The target is a DNA-binding response regulator of the OmpR family, from Alphaproteobacteria.

Target sequence, whose residues carry no prefix: MEFESVILLVVEDEPAIQLFLEDTLQDAGFSVRVACQGDEAISLLDGADFAPVGVVTDIRLGKGLKGWDVARHARELHPEIAIVYVTGDSAADWQAYGVPKSVLLPKPFAGAQLVTAVATLLNEQTSSL

Starting antibody Fv, numbered sequentially along its heavy (H:) and light (L:) chains: VH: QVQLVQSGAEVKKPGASVKVSCKASGYTSTLQPMHWVRQAPGQGLEWVGWIFMQLIVTFYAQKFRGRVTMTRDTSISTAYMELSRLRSDDTAVYYCARRQSTGLEVKEQYWGRGTLVTVSS VL: QAVLTQPPSVSGAPGQRVTISCTGSSSFSGDPGSVHWYQQLPGTAPKLLIYGDNERPSGVPDRFSGSKSGTSASLAITGLQAEDEADYYCQSLIFDESQEVFGGGTQLTVL

Predicted starting complex, target first:
Amino acid sequence: MEFESVILLVVEDEPAIQLFLEDTLQDAGFSVRVACQGDEAISLLDGADFAPVGVVTDIRLGKGLKGWDVARHARELHPEIAIVYVTGDSAADWQAYGVPKSVLLPKPFAGAQLVTAVATLLNEQTSSL
Amino acid sequence: QVQLVQSGAEVKKPGASVKVSCKASGYTSTLQPMHWVRQAPGQGLEWVGWIFMQLIVTFYAQKFRGRVTMTRDTSISTAYMELSRLRSDDTAVYYCARRQSTGLEVKEQYWGRGTLVTVSS
Amino acid sequence: QAVLTQPPSVSGAPGQRVTISCTGSSSFSGDPGSVHWYQQLPGTAPKLLIYGDNERPSGVPDRFSGSKSGTSASLAITGLQAEDEADYYCQSLIFDESQEVFGGGTQLTVL
């Protein structure tokens, strides 16, 4: 018996942080697709066969769309999708712009904190016990 | 159709360990946690922890940290809960539980029949 | 320690309405869809009765209903029947602690 891949979209424009996020989530058993900027993330989400269970996104993504926009778009397509924001300095705006039932992880954070946030959201959003 | 089949009753002495198994037959590949819940005689339900069968991710109730380990063997669709350094107040029926989804919505929830673990000297 | 408080027992006559309360600490109060209810008949495993505050799984009669207001949730049973005599548990996730919590349980007696 084989299990389907559990896919996360990771949206991060800094290569070193991309590697940390990707390695951390892959070690926990997730499959990871990486986008370097908001427009790329939106394009991936619009793909007919791409169905991630969650999105981990930095709020600031350089030029263009921000993590807020990516998360909102993901929820329009997949109303129960898990959303984790990572941030260095935008915590105050999360209350105003964050999607409902999302988690904010202030940098710096341990890999275990990231895995805990994603897994707890997946448990909460997919079931009661 | 999912069924959860648990290992048989166990009698243990204080200080020992017990490992309870929960095999999912009729398993689907959807992402669902397997929960472990216990119930001491005449008492209420108490959550022990959870494991995602598809992932290397576990969570334990604070009360059991350091004494509980949850593992799984995906090749035989089986989850395990091991409780160590047993005490008489660990005497309980231990249940595994999970739900079935059809991809778009949660349909049903399934519980094993329970495994009675008795800890006595 | 239960974080969710339920009355230890409630009773009602056949055909009547009973309610069972579930009151959480401050960490309980936030999220829509956070409270679930379980029925446990004597000698059996629990069964999901209500999820997401007020949703019924397939096969649960509409005389069972759930509601939530603030830090308090309620299970209502109308048209009470003898087979409803059971223990009832509320359950929620304390997200900040990643802890699933059951209420202490309520024994329903049908008179």

All structures and binding effects here are computed predictions, with no experimental measurements behind them.

## Mutant 1: Larger aromatics

H:L55 rests against V6, G29 and F30, L:Y51 grazes S128, and L:S34 has no steady partner. What happens with H:L55Y/L:S34Y/L:Y51W?

Predicted affinity decreases sharply, and the starting design remains the current lead. The mutant cannot be placed reliably on the target, so there are no contacts to show which replacement is responsible.

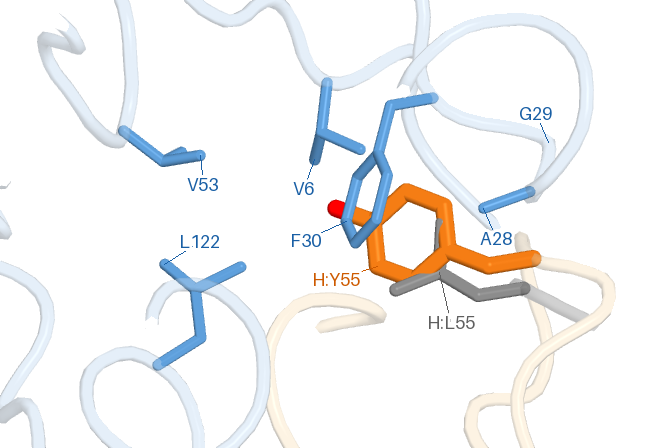
H:L55Y near V6, G29 and F30, with the old side chain gray, the new one orange and target residues blue. Only one of the repeated predictions is pictured each time, with dashes for its possible hydrogen bonds; a bond that most other predictions lack is treated as absent in the text.

## Mutant 2: A proline and two glutamates

H:P33 touches N123, while H:E105 and L:E55 make no lasting contact. How does H:P33F/H:E105G/L:E55K fare?

The modelled interface improves, and this becomes the current lead. In a shifted pose, H:F33 spans L122, N123 and T126, L:K55 forms a salt bridge with E80, and H:G105 stays unengaged. The broader packing and the charge pair may both help.

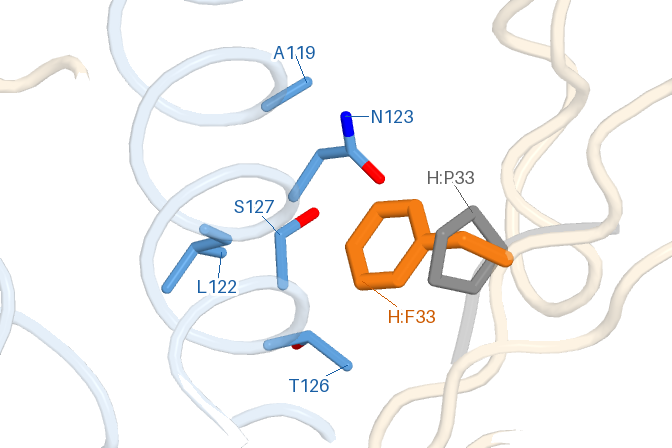
H:P33F beside L122, N123 and T126.

## Mutant 3: Both CDR3 loops

H:S101 brushes T126, L:F95 lies against V103, A117, T120 and L121, and L:S98 hydrogen-bonds to T120. What does H:S101I/L:F95L/L:S98Y do?

Predicted affinity is about the same, so the current lead stays. The pose shifts: H:I101 grazes Q125, L:L95 trades A117 and T120 for K101, and L:Y98 covers T116, A117 and T120. Gains and losses may cancel.

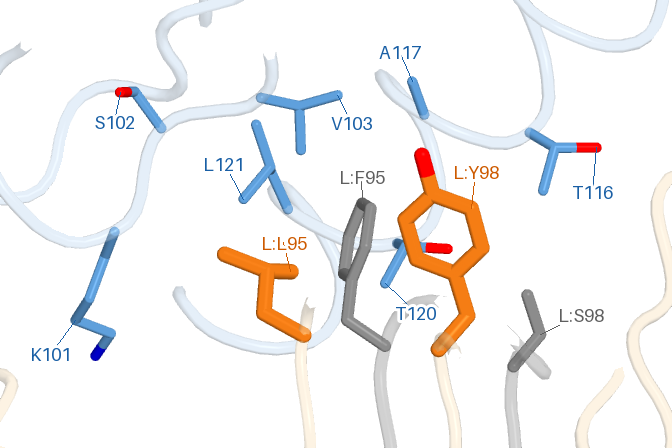
L:F95L/L:S98Y with V103, T116, A117, T120 and L121.

## Mutant 4: One ring out, another in

H:F52 sits against the hydrophobic V6, F30 and L122. L:S34 hydrogen-bonds to K101 and, through its backbone, to E124. What follows from H:F52L/L:S34Y?

Computed binding goes down steeply, and the mutant is set aside. The pose moves, H:L52 has no stable contact, and L:Y34 leans on K101 without either hydrogen bond. Leucine is hydrophobic too, but probably lacks the reach of phenylalanine, and the lost bonds may add to the cost.

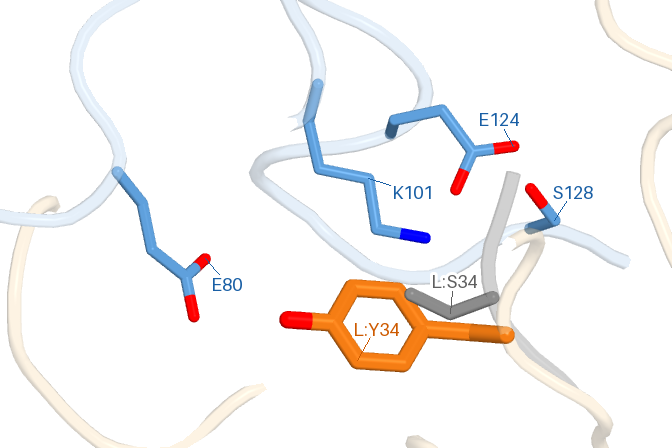
L:S34Y near K101 and E124.

## Mutant 5: Two amides

H:F33 contacts L122, N123 and T126, and H:L55 contacts A28, G29 and F30. How does the target respond to H:F33Q/H:L55N?

By the model, this mutant is far less likely to bind, and it is dropped. No dependable pose emerges. Amides are costly to bury without hydrogen-bond partners, which could matter at either site.

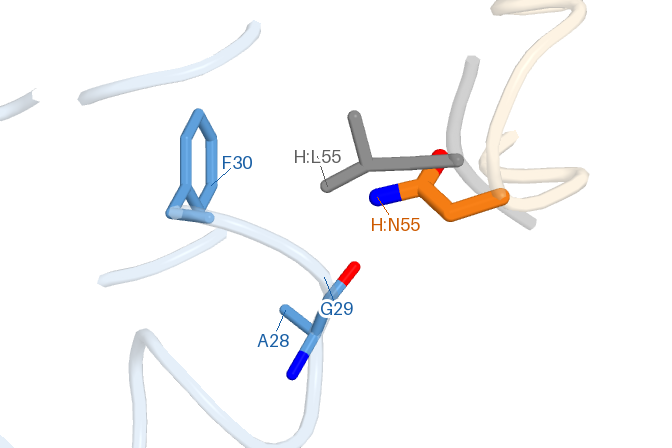
H:L55N, laid onto the earlier design's pose, beside A28, G29 and F30.

## Mutant 6: Two charges and a ring

H:K107 forms a salt bridge with E80 and lies along Q125, bonding to its backbone. L:D31 skims K101, and L:F95 meets V103, A117, T120 and L121. Where does H:K107W/L:D31G/L:F95L take the design?

Predicted affinity is lower, so nothing is kept. H:W107 retains the backbone bond and touches T126 but loses the salt bridge. L:G31 has no partner, and L:L95 only grazes T120. The diminished light-chain contact is a plausible cause.

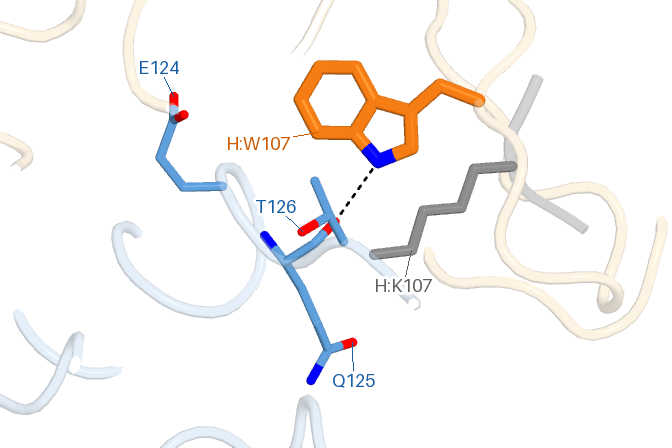
H:K107W near E124, Q125 and T126, with the old binder laid onto the new pose.

## Mutant 7: Tryptophan with CDR-L1 replacements

H:K107 engages E80 and Q125, L:P32 touches K101 and L121, and L:S34 bonds to K101 and E124. What about H:K107W/L:P32D/L:S34Y?

The modelled interface deteriorates, and the current lead holds. H:W107 lies on Q125 and T126, L:D32 makes a backbone hydrogen bond to K101, and L:Y34 contacts K101 and T126. These gains perhaps fail to repay the loss of the serine's bonds, the proline's packing and the lysine's salt bridge.

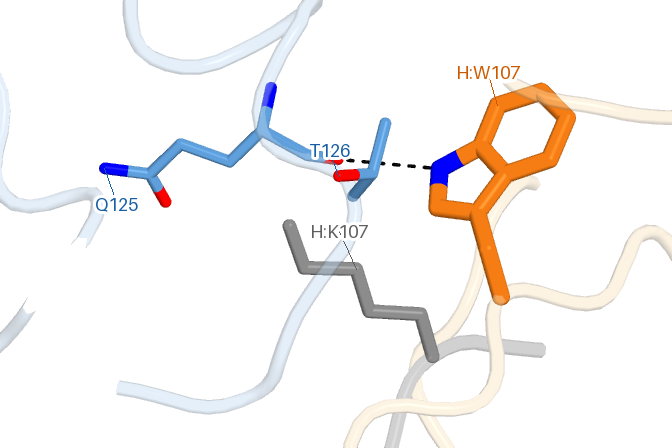
H:K107W beside Q125 and T126, with the old binder superimposed on the new pose.

## Mutant 8: A shorter amide and two aromatics

H:Q54 rests on F3 and V6, H:K107 engages E80 and Q125, and L:S98 bonds to T120. How does H:Q54N/H:K107W/L:S98Y compare?

Predicted affinity increases, and all three replacements carry forward. The pose adjusts, with H:N54 still on F3 and V6, H:W107 on T126, and L:Y98 across T116, A117 and T120. A broad ring plausibly suits that helical surface, but both aromatics have appeared in mutants that brought no gain, so no single replacement earns the credit.

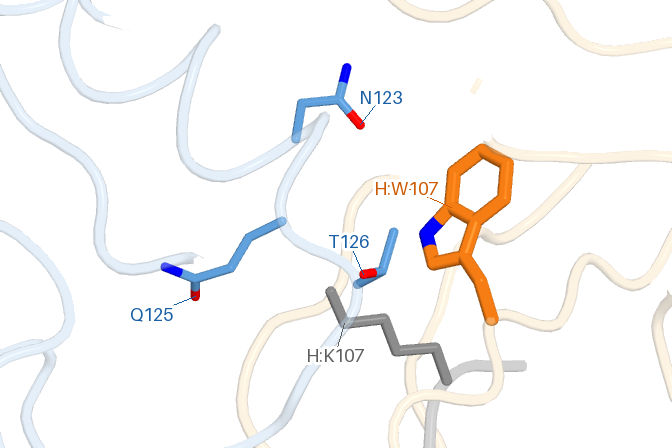
H:K107W with N123, Q125 and T126, the old binder overlaid on the new pose.

## Mutant 9: Beta-branched side chains

H:L55 now touches G29 and F30, while H:S101 skims S127 and S128. What comes of H:L55V/H:S101I?

Predicted affinity is much lower, and the mutant is discarded. H:V55 still reaches A28, G29 and F30, and H:I101 brushes Q125. Elsewhere, H:F33 leaves A119 and H:T74 loses a backbone bond to M1, but these modest changes hardly explain so large a drop.

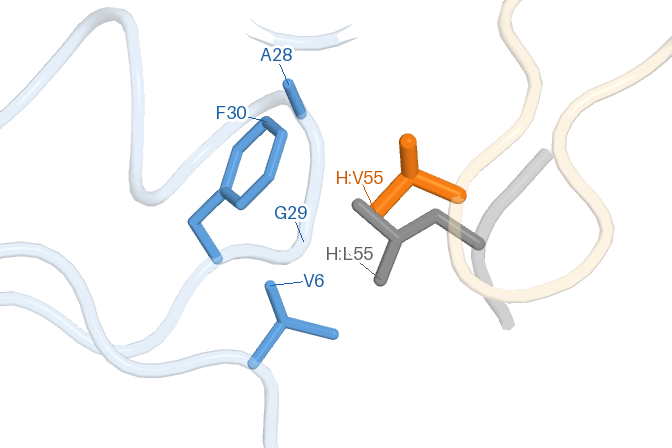
H:L55V among V6, A28, G29 and F30.

## Mutant 10: Three smaller residues

H:F52 contacts V6, F30 and L122, L:P32 grazes K101, and L:Y98 covers T116, A117 and T120. What is the effect of H:F52L/L:P32G/L:Y98L?

Computed binding goes down, leaving the current lead in place. H:L52 again disengages, L:L98 keeps only T120, and L:G32 still grazes K101. Lost aromatic packing at either or both sites is the likely reason.

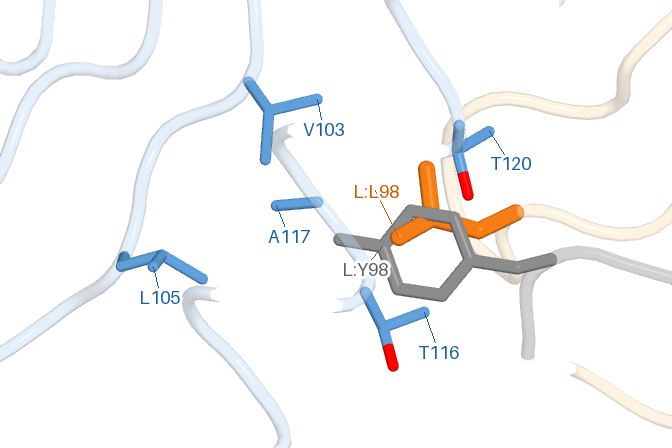
L:Y98L facing T116, A117 and T120.

## Mutant 11: Polar groups in three loops

H:L55 lies against G29 and F30, H:W107 rests on T126, and L:P32 brushes K101. How does H:L55H/H:W107Q/L:P32K turn out?

The modelled interface deteriorates greatly, so these replacements are dropped. H:H55 moves to A28, while H:Q107 and L:K32 bond to the backbones of Q125 and G98, respectively. In the shifted pose, H:F52 loses V6 and L122, suggesting that the new hydrogen bonds cannot offset disturbed hydrophobic packing.

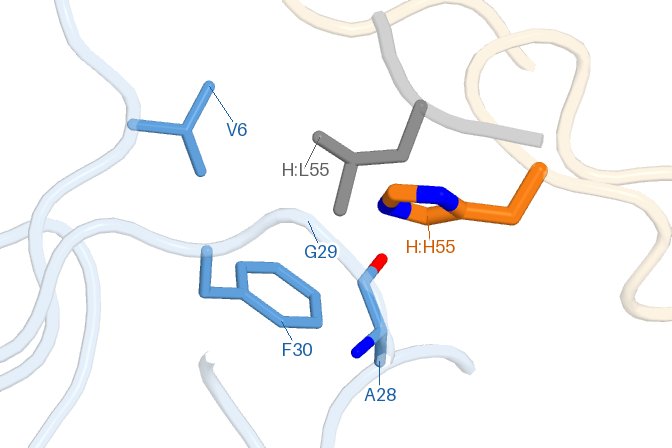
H:L55H near V6, A28, G29 and F30.

## Mutant 12: Positive charges in CDR-H2

H:L55 touches G29 and F30, H:F59 touches T116, and L:Y51 touches T126. What does H:L55K/H:F59R/L:Y51F bring?

The model finds this mutant much less likely to bind, and the current lead stands. H:R59 and L:F51 keep their partners, but H:K55 turns to A28 and the backbone of D27. The pose shifts and H:F52 again loses V6 and L122, so H:L55 may help hold the loop in position.

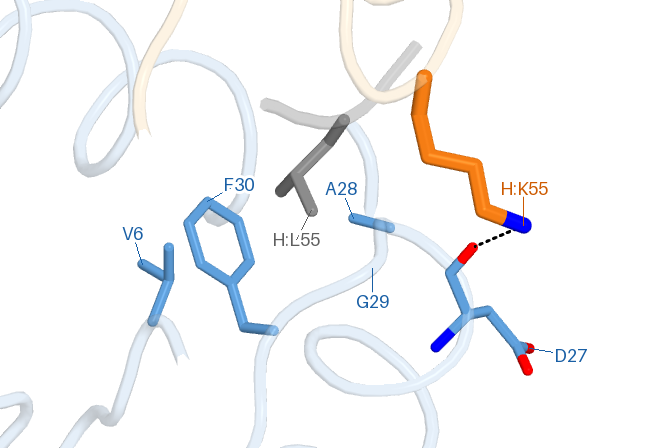
H:L55K beside D27, A28, G29 and F30.

## Mutant 13: An arginine and a tyrosine

H:I56 has no steady partner, and L:E100 sits close to the target's E124. What happens with H:I56R/L:E100Y?

Computed binding goes up, making this the current lead. L:Y100 hydrogen-bonds to N123 and E124 and rests against E124, while H:R56 remains unengaged. Exchanging repulsion between two acids for hydrogen bonds probably helps, although the two replacements are not tested separately.

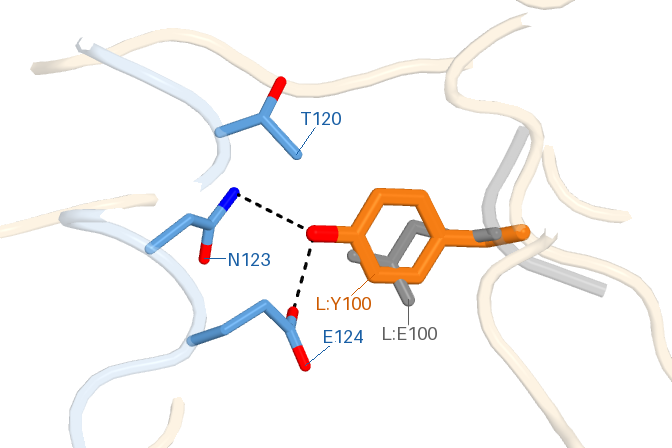
L:E100Y with T120, N123 and E124.

## Mutant 14: CDR-H1 and CDR-H2 together

H:L31 meets V6, V53 and L122; H:F33 meets A119, L122 and N123; and H:L55 meets V6, G29 and F30. How does H:L31F/H:F33M/H:L55Q fare?

Predicted affinity decreases greatly, and the mutant is not kept. Its placement is too uncertain to yield contacts. Crowding by H:F31, loss of the H:F33 ring and the polarity of H:Q55 are all possible causes.

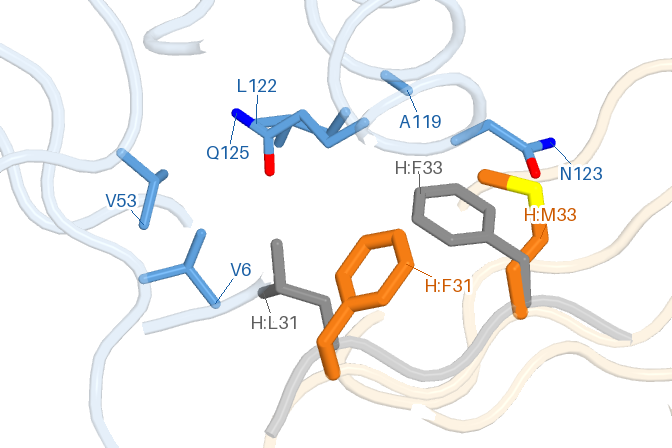
H:L31F/H:F33M, laid onto the earlier design's pose, near V6, V53, A119, L122 and N123.

## Mutant 15: A longer amide and two leucines

H:N54 contacts F3 and V6, L:F95 contacts V103 and L121, and L:Y98 spans T116, A117 and T120. What results from H:N54Q/L:F95L/L:Y98L?

Predicted affinity is lower than for the current lead, which stays. L:L98 keeps the same partners, but H:Q54 loses V6, L:L95 leaves its hydrophobic pair for K101, and L:Y100 loses its bond to N123. Those losses together may account for the decline.

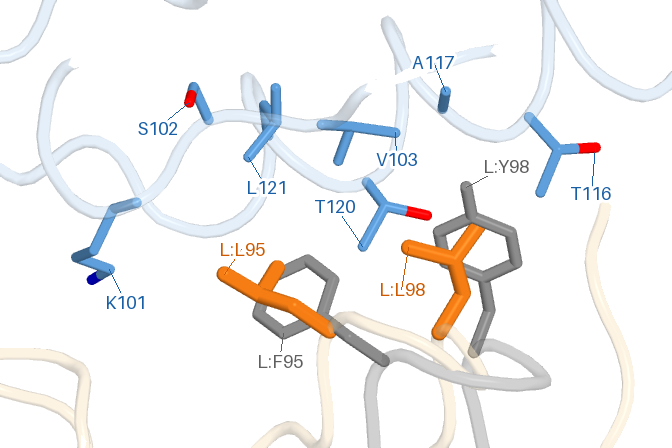
L:F95L/L:Y98L with K101, V103, T116, T120 and L121.

## Mutant 16: A serine and a glycine

H:N54 sits on F3 and V6, and H:R99 forms a salt bridge with E124. What does H:N54S/H:R99G do?

Computed binding goes down sharply, and neither replacement is retained. The antibody adopts a different pose in which neither new residue holds the target. The longer side chains probably help fix its orientation, and glycine may also loosen CDR-H3.

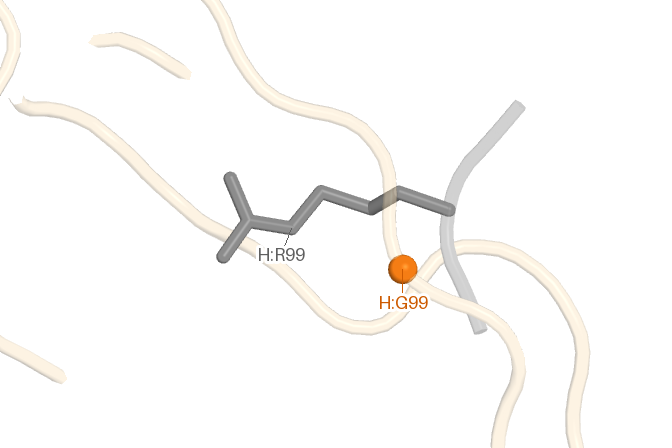
H:R99G, with the old binder laid onto the new pose and no target residue close enough to draw.

## Mutant 17: CDR-H2 and CDR-H3 together

H:N54 touches F3 and V6, H:L104 has no lasting contact, and H:W107 lies on T126. How does H:N54Q/H:L104G/H:W107R compare?

By the model, it is far less likely to bind, so the current lead is unchanged. H:Q54 only grazes V6, H:G104 brushes L129, and H:R107 bonds to T126 and the backbone of E124. Reduced packing and a more flexible loop may outweigh those bonds.

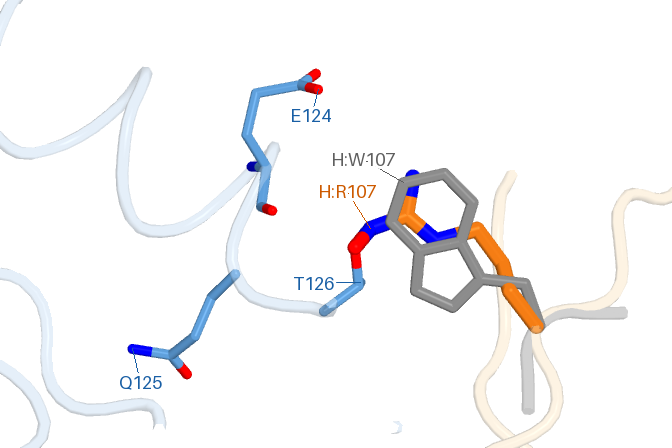
H:W107R beside E124, Q125 and T126.

## What the target wants

The best design is mutant 13, with a predicted affinity far higher than the start and a confidently modelled interface. It carries H:P33F/H:Q54N/H:I56R/H:E105G/H:K107W/L:E55K/L:S98Y/L:E100Y.

Its sequence is: VH: QVQLVQSGAEVKKPGASVKVSCKASGYTSTLQFMHWVRQAPGQGLEWVGWIFMNLRVTFYAQKFRGRVTMTRDTSISTAYMELSRLRSDDTAVYYCARRQSTGLGVWEQYWGRGTLVTVSS VL: QAVLTQPPSVSGAPGQRVTISCTGSSSFSGDPGSVHWYQQLPGTAPKLLIYGDNKRPSGVPDRFSGSKSGTSASLAITGLQAEDEADYYCQSLIFDEYQYVFGGGTQLTVL

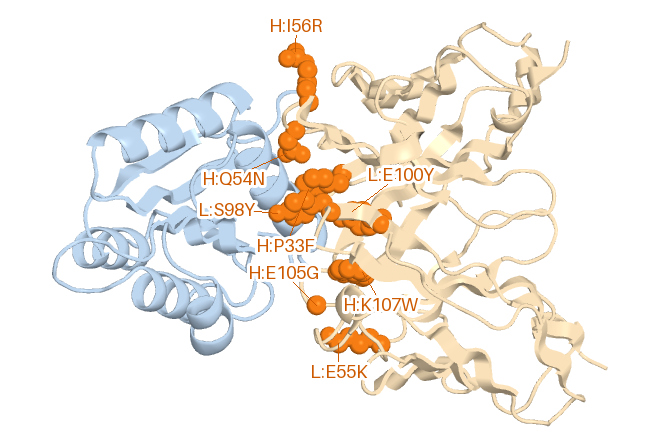
The whole final complex, with the target pale blue, the binder pale orange and side chains that differ from the start as orange spheres.

The predictions favor hydrophobic cover over V6, F30 and L122, supplied by leucines at H:31 and H:55 and phenylalanines at H:33 and H:52, with the compact H:N54 against F3 and V6. They also favor aromatics along the target's last helix and its surroundings: L:Y98 on T116, A117 and T120, L:F95 on V103 and L121, and H:W107 on T126. Around N123 and E124 they favor complementary polar groups, namely hydrogen bonds from H:H35 and L:Y100 and the positive charge of H:R99.

The clearest thing to avoid is replacing H:L55, since every mutant that does so has much lower predicted affinity, whether the newcomer is aromatic, polar, charged or simply valine. The predictions also argue against leucine at H:52, tyrosine at L:34 and an acid beside E124, and leucine at L:95 never accompanies a gain. Because every mutant combines replacements, these preferences for individual positions remain inferences.